Q: The target is 4a-hydroxytetrahydrobiopterin dehydratase from Cellvibrionales.

Target sequence: MGEHELSFLQKQNCNSEYGGSECLSSKEMDNLLSKLKGWEIIIENNLCKLRCTFYCGNFSESMSLANEIAEISDDQNHHPSMMVEWGKVTVTWWTHELSGLHLNDFIMAAKCSLIATTSTRQ

Starting minibinder: MRIKISKRSRKYFDDDEKERLENNPEFQAAYDRVMASEELLVEIPPFELADGTVLVLRLLLELDEDGEEVVKVFARRRR

The two are predicted to dock like this:
């Protein structure tokens, strides 16, 4: 069930051309959020942001996951805030150019979820 | 095949290594599973470059500029 909904978002590519773009509506955000497990929309510094915490077994695994997220971030040229702690990584997405949430943020969240749920213990 | 190498992984794959990858049976099987949407992300057994470097590869379903499905290849060095 969730895998097919995730596929729709995760296979898309980020588009950094924000001319004419606007922040997502509440309805659009709710719809996109419904396709993601474990993500929440938060308000921080008066900005809507998309956040999830991923749990793992130790600090080395946390760093490994963070590096995997960094790789897809560089590939898509859209980058999150990350907090890496022993046994967990907190990932936060928003689009600075729009001071809020864009489809790109949900695309990247989907990619993160896929990586985190299929990540190997290597 | 319809593959793209991720930005960070391009350093491992010149034309010769890309051809070797495309001819690898385990890669071909994983490619087919991803392109059929049977799995969205597949990790395959280690792949050895001509110089002896061993990589762990992950294959991810993605769309190209024309909206057609391609496989994005991510590689990291195994230690």
């Amino acid at each position: 069930m969730g895998e097919h909904e995730l596929s729709f978002l995760q296979k898309q590519n980020c588009n950094s051309e924000y001319g004419g773009s606007e922040c997502l509506s509440s309805k659009e955000m709710d719809n996109l959020l419904s396709k993601l497990k474990g993500w929440e929309i938060i308000i921080e510094n008066n900005l809507c942001k998309l956040r999830c915490t991923f749990y793992c077994g130790n600090f080395s695994e946390s760093m490994s996951l963070a590096n995997e997220i960094a790789e897809i971030s560089d590939d898509q040229n859209h980058h999150p805030s990350m907090m890496v702690e022993w046994g967990k990584v907190t990932v936060t997405w928003w689009t600075h150019e729009l001071s809020g949430l864009h489809l790109n943020d949900f695309i990247m969240a989907a990619k993160c979820s896929l990586i985190a749920t299929t990540s190997t213990r290597q | 095949m319809r593959i793209k190498i991720s930005k960070r992984s391009r350093k491992y794959f010149d034309d010769d290594e890309k051809e070797r990858l495309e001819n690898n049976p385990e890669f071909q099987a994983a490619y087919d599973r991803v392109m059929a949407s049977e799995e969205l992300l597949v990790e395959i057994p280690p792949f050895e470059l001509a110089d002896g470097t061993v990589l762990v590869l992950r294959l991810l379903l993605e769309l190209d500029e024309d909206g057609e499905e391609v496989v994005k290849v991510f590689a990291r060095r195994r230690r």

A: All structures and changes in binding here are computed, not measured.

Q: What does the binder mutation A36S do?

A: It is predicted to be tolerated, and the baseline stays. Neither alanine nor serine at this site in helix 3 keeps a contact with the target, so the added hydroxyl probably has little to act on.

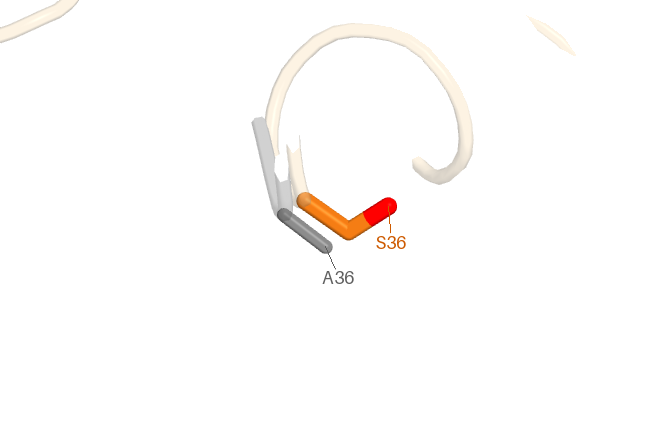
A36S, with no target residue near enough to draw; close-ups show old side chains in gray, new ones in orange and target residues in blue. Only one of the repeated predictions is pictured each time, with dashes for its possible hydrogen bonds; some don't hold up in repeat predictions, and the text doesn't count them.

Q: What about L60Q+E69F?

A: Predicted affinity decreases sharply. In the baseline, L60 on strand 4 rests against target L114, and E69 on strand 5 forms a salt bridge with target K11. The variant cannot be placed reliably. Making a greasy contact polar could hurt, as could removing the charge pair.

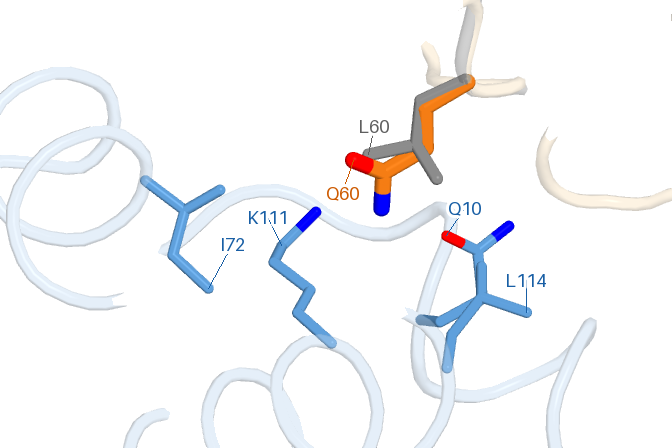
L60Q overlaid on the baseline pose, with target Q10, I72, K111 and L114.

Q: And S6M+A75Y?

A: This variant is far less likely to bind, by the model. Loop residue S6 only grazes target E71 and D75, and A75 on strand 5 grazes that same glutamate. Bulkier side chains may not fit there, but no dependable pose shows what happens.

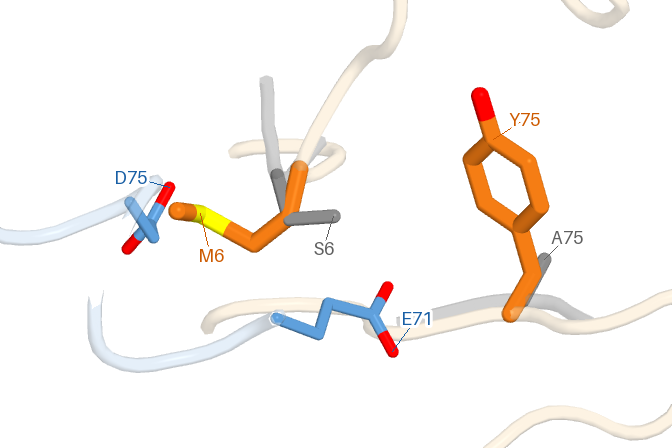
S6M+A75Y overlaid on the baseline pose, with target E71 and D75.

Q: How does E62R+R76A fare?

A: It is predicted to bind much worse. E62 on strand 4 touches target N13 and lies near the like-charged target D75, while R76 on strand 5 has no lasting contact. Reversing the charge at 62 might seem helpful, but the variant's placement is uncertain, and neither mutation can be blamed alone.

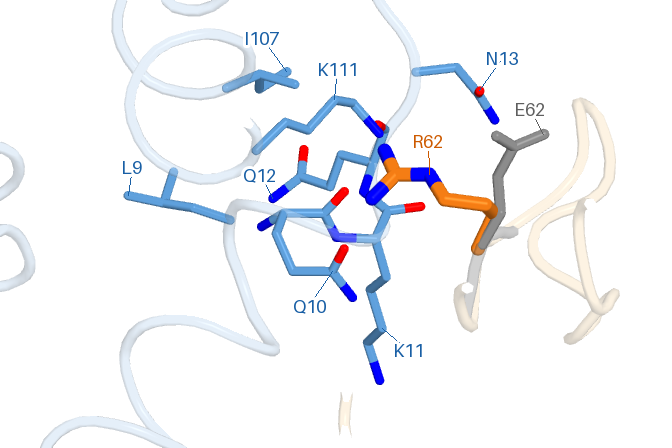
E62R overlaid on the baseline pose, with target Q10, K11, N13 and K111.

Q: What happens with L60F?

A: Predicted affinity is about unchanged, so leucine stays. Phenylalanine keeps the contact with target L114 and reaches neighboring I115, while binder L40 loses target E3 and binder E62 loses target N13. This patch seems to accept a larger hydrophobic group without rewarding it.

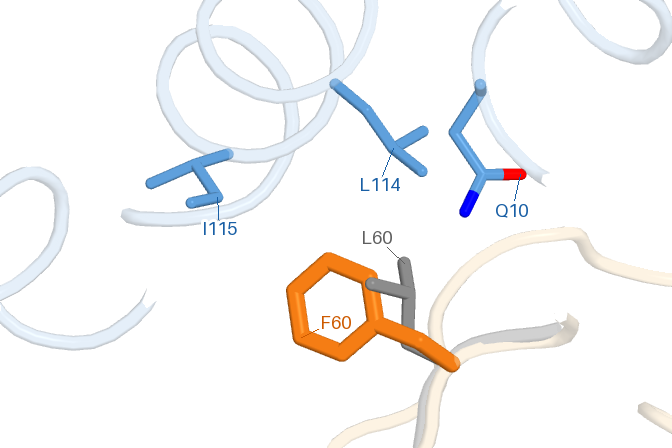
L60F with target Q10, L114 and I115.

Q: What about E43A+K72Y?

A: The pair is predicted to be damaging. Position 43 on strand 2 hardly meets the target either way. On strand 5, K72 gives up its salt bridge with target D75; tyrosine instead lies against target I72 and D75 and hydrogen-bonds to the target's E71 backbone. Binder K4 picks up a bridge to that aspartate, but binder K7 and L60 lose contacts, so the gains apparently fall short.

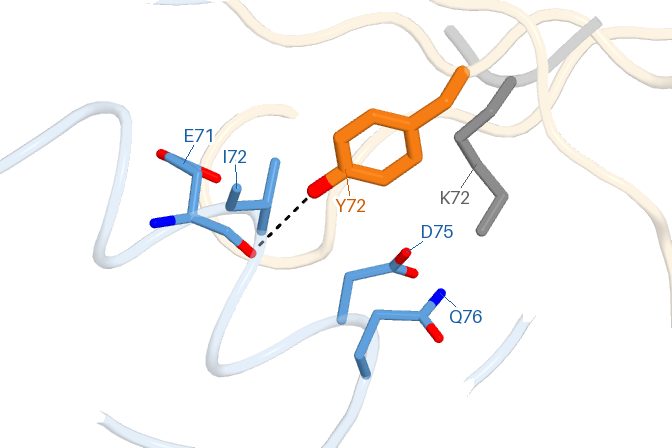
K72Y with target E71, I72, D75 and Q76.

Q: And L41V+L60G?

A: By the model, binding becomes much less likely. Loop residue L41 normally covers target L114 and T118, and binder L60 also meets that leucine. Shortening both plausibly strips away hydrophobic packing, though the variant has no trustworthy pose.

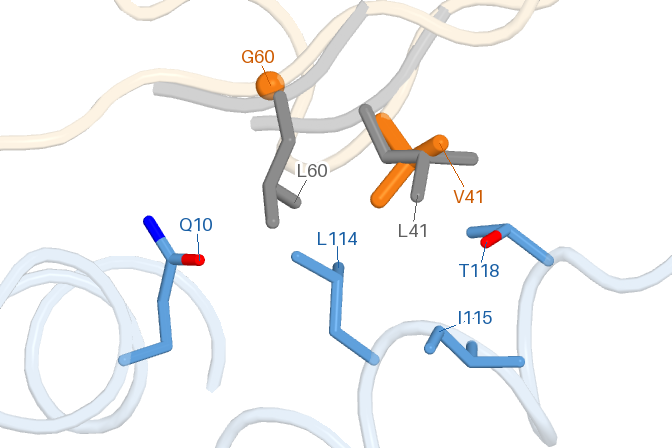
L41V+L60G overlaid on the baseline pose, with target Q10, L114, I115 and T118.

Q: What does K7D+S9N do?

A: Predicted affinity decreases. K7 in helix 1 lies against target D75 and hydrogen-bonds to it through the binder backbone. Aspartate scarcely reaches it, perhaps because the two acids repel. Position 9 skims target E71 before and after, and binder R8 loses its packing there. Either mutation could contribute.

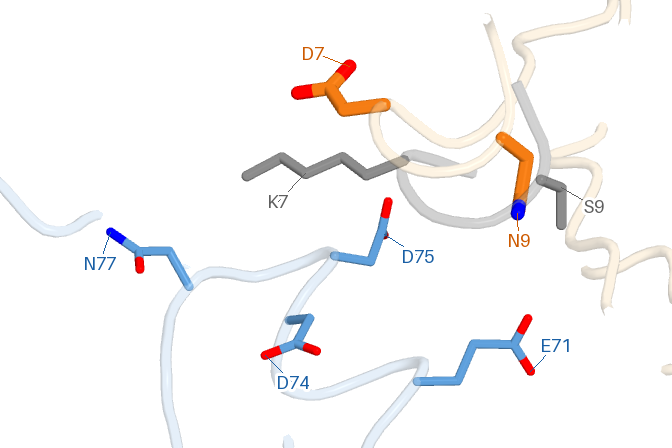
K7D+S9N with target E71, D74, D75 and N77.

Q: How about E43Y?

A: It is predicted to bind about as well, and is not kept. Glutamate only brushes target Q122, whereas tyrosine settles against target T118 and Q122 and hydrogen-bonds to target E68. Losses elsewhere, including binder L61's backbone hydrogen bond to target Q10, may cancel the gains.

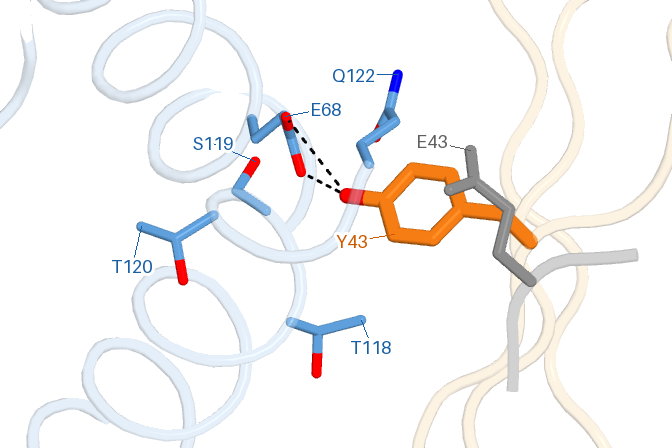
E43Y with target E68, T118 and Q122.

Q: And P46F?

A: This variant is predicted to bind better and becomes the baseline. Neither residue at this loop position holds a target contact, and binder K7 loses its packing against target D75, so the contacts do not explain the gain. Replacing proline might let the loop adopt a more suitable shape.

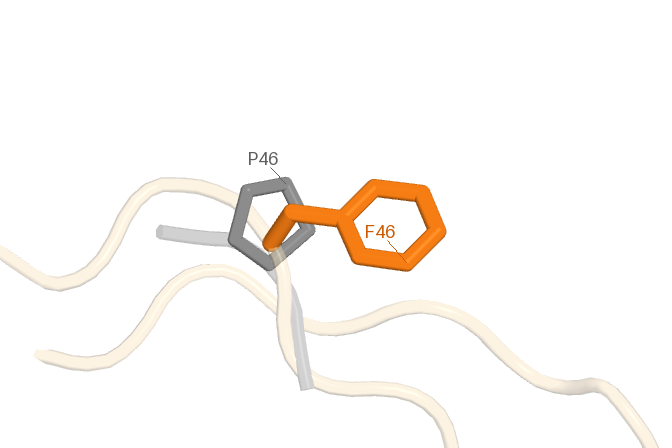
P46F, with no target residue near enough to draw.

Q: What comes of L60M+E69D?

A: Predicted affinity increases, and both mutations are carried forward. Methionine keeps target L114 and adds target I115, while the shorter aspartate preserves the salt bridge with target K11. Flexible methionine may fit the patch better, but phenylalanine reaches the same residues without benefit, and the aspartate could equally be responsible.

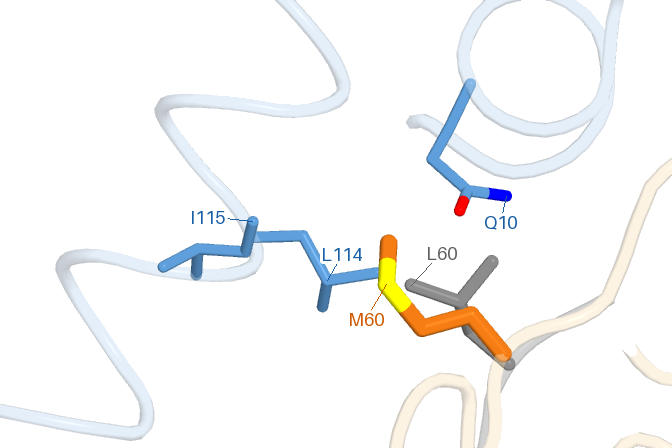
L60M with target Q10, L114 and I115.

Q: What about A75N?

A: It is predicted to bind worse. Both side chains only brush target E71. Elsewhere, binder E62 gains a salt bridge with target K111, but binder M60 loses target I115 and binder F74 loses target D75. The larger side chain may disturb how the sheet sits.

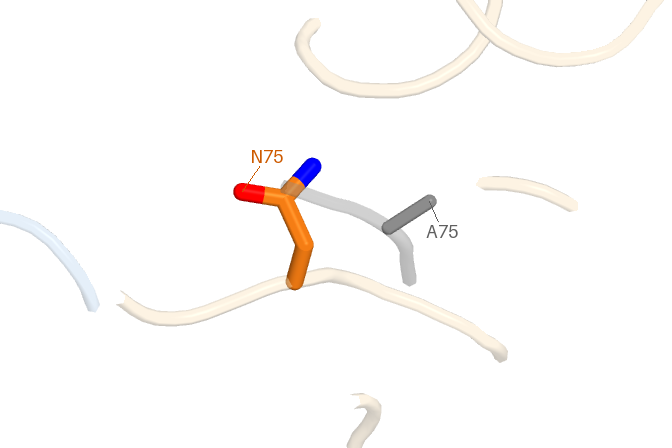
A75N, with no target residue near enough to draw.

Q: How does S6G+R76H fare?

A: The pair is predicted to be advantageous and joins the baseline. Serine skims target E71 and D75, glycine only the latter, and position 76 has no stable contact either way. The contacts leave the gain unexplained; a more flexible loop or the loss of arginine's charge might contribute.

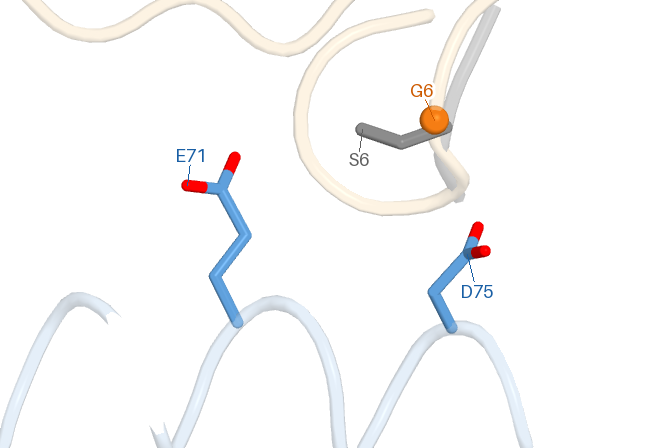
S6G with target E71 and D75.

Q: And E62V+L63K?

A: It is predicted to be tolerated, leaving the baseline as it is. On strand 4, E62 contacts target N13 and Q76, while L63 lies against target K11 and Q12 and makes backbone hydrogen bonds to target K11 and N13. The replacements lose nearly all of this. The binder shifts, however, and new contacts, including a salt bridge from its K4 to target D75, may compensate.

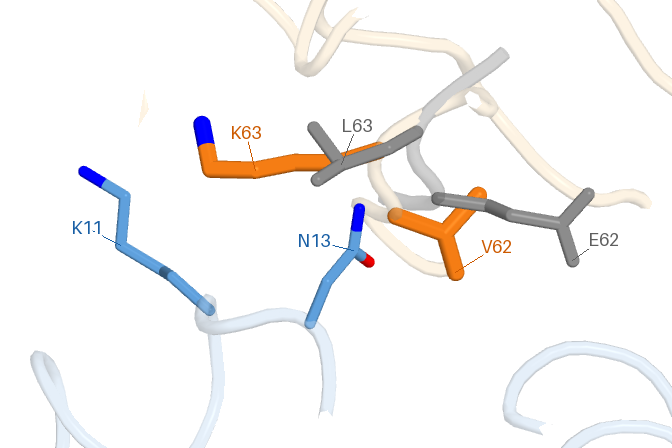
E62V+L63K with target K11 and N13, the baseline binder overlaid on the new pose.

Q: What does R8M+D69Y do?

A: Predicted affinity falls steeply. R8 in helix 1 lies along target A70 and E71 and forms a salt bridge with target D74; methionine hardly engages them. Tyrosine at 69 replaces the salt bridge to target K11 with a hydrogen bond. Losing two charge pairs is a likely cause, though their shares cannot be separated.

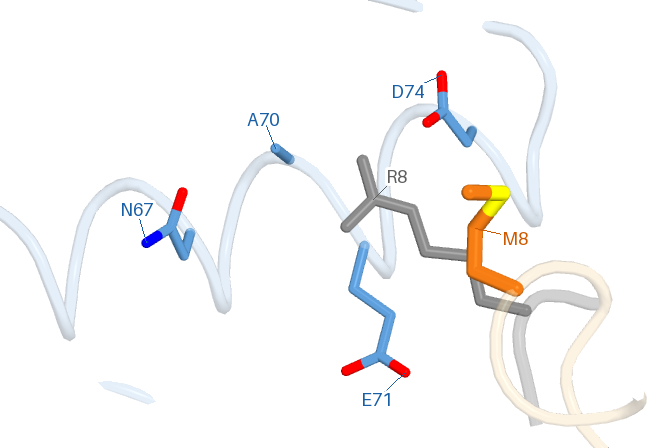
R8M with target N67, A70, E71 and D74.

Q: What about M60G?

A: It is predicted to be severely damaging. Glycine has no side chain to replace methionine's contact with target L114, and binder L41 also loses target I115. This single mutation supports the inference that position 60 needs hydrophobic bulk, although glycine may also destabilize the strand.

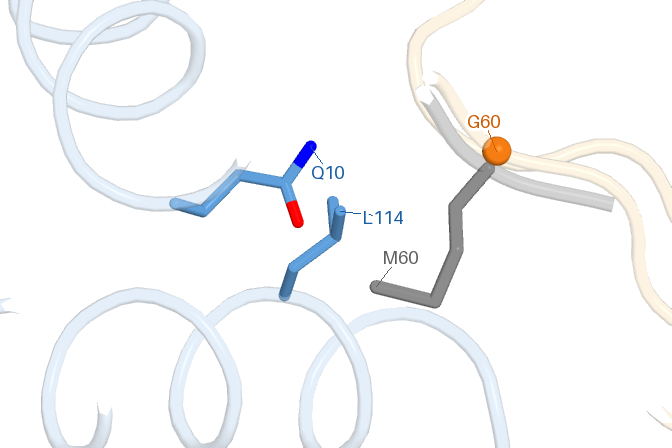
M60G with target Q10 and L114.

Q: And S9N alone?

A: The variant is less likely to bind, by the model. In this baseline, serine hydrogen-bonds to target E71, and asparagine does too. Binder K7 and R58 gain hydrogen bonds while binder L40 loses target E3, so the contacts offer no clear explanation.

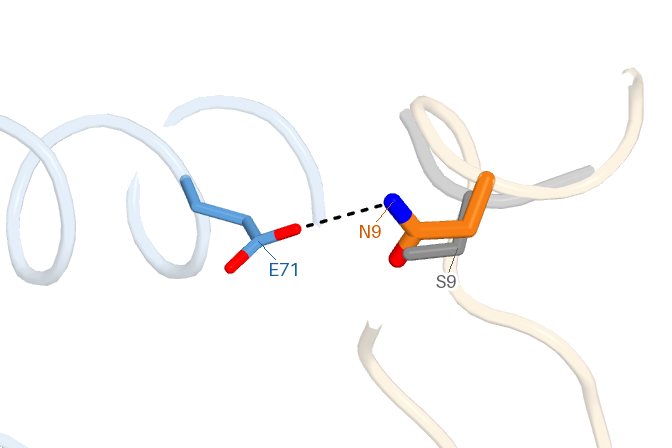
S9N with target E71.

Q: Which design comes out best overall?

A: The one carrying S6G+P46F+L60M+E69D+R76H. It is predicted to bind far better than the start, with a confidently modelled interface.

Final sequence: MRIKIGKRSRKYFDDDEKERLENNPEFQAAYDRVMASEELLVEIPFFELADGTVLVLRLMLELDEDGEDVVKVFAHRRR

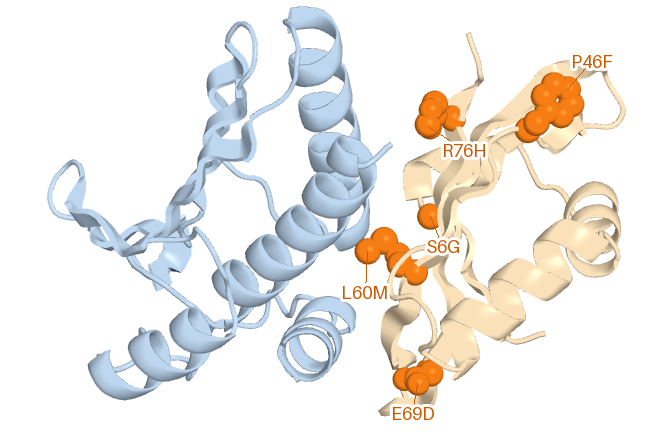
The final complex, with the target pale blue, the binder pale orange and side chains that differ from the start as orange spheres.

Q: What does this target want from a binder?

A: The predictions favor hydrophobic cover over target L114, I115 and T118, supplied by binder L40, L41 and position 60. Leucine and phenylalanine perform alike at 60, and methionine features in the best design. Binder F74, never varied, adds packing against target E71, I72 and D75.

Around that packing, they favor complementary charges: binder R8, R58 and K72 facing target D74, E68 and D75 respectively, and an acid at binder 69 facing target K11. None of these pairs is tested in isolation. Backbone hydrogen bonds from binder L61 and L63 reach target Q10, K11 and N13, though a shifted pose manages without those from 63.

At the margins, the predictions favor phenylalanine at binder 46, glycine at 6 together with histidine at 76, and keeping the small S9 and A75. They disfavor glycine at 60 and asparagine at 9 or 75. On the less direct evidence of paired mutations, they also disfavor a polar residue at 60, an acid at 7, and giving up the charges at 8, 69 or 72.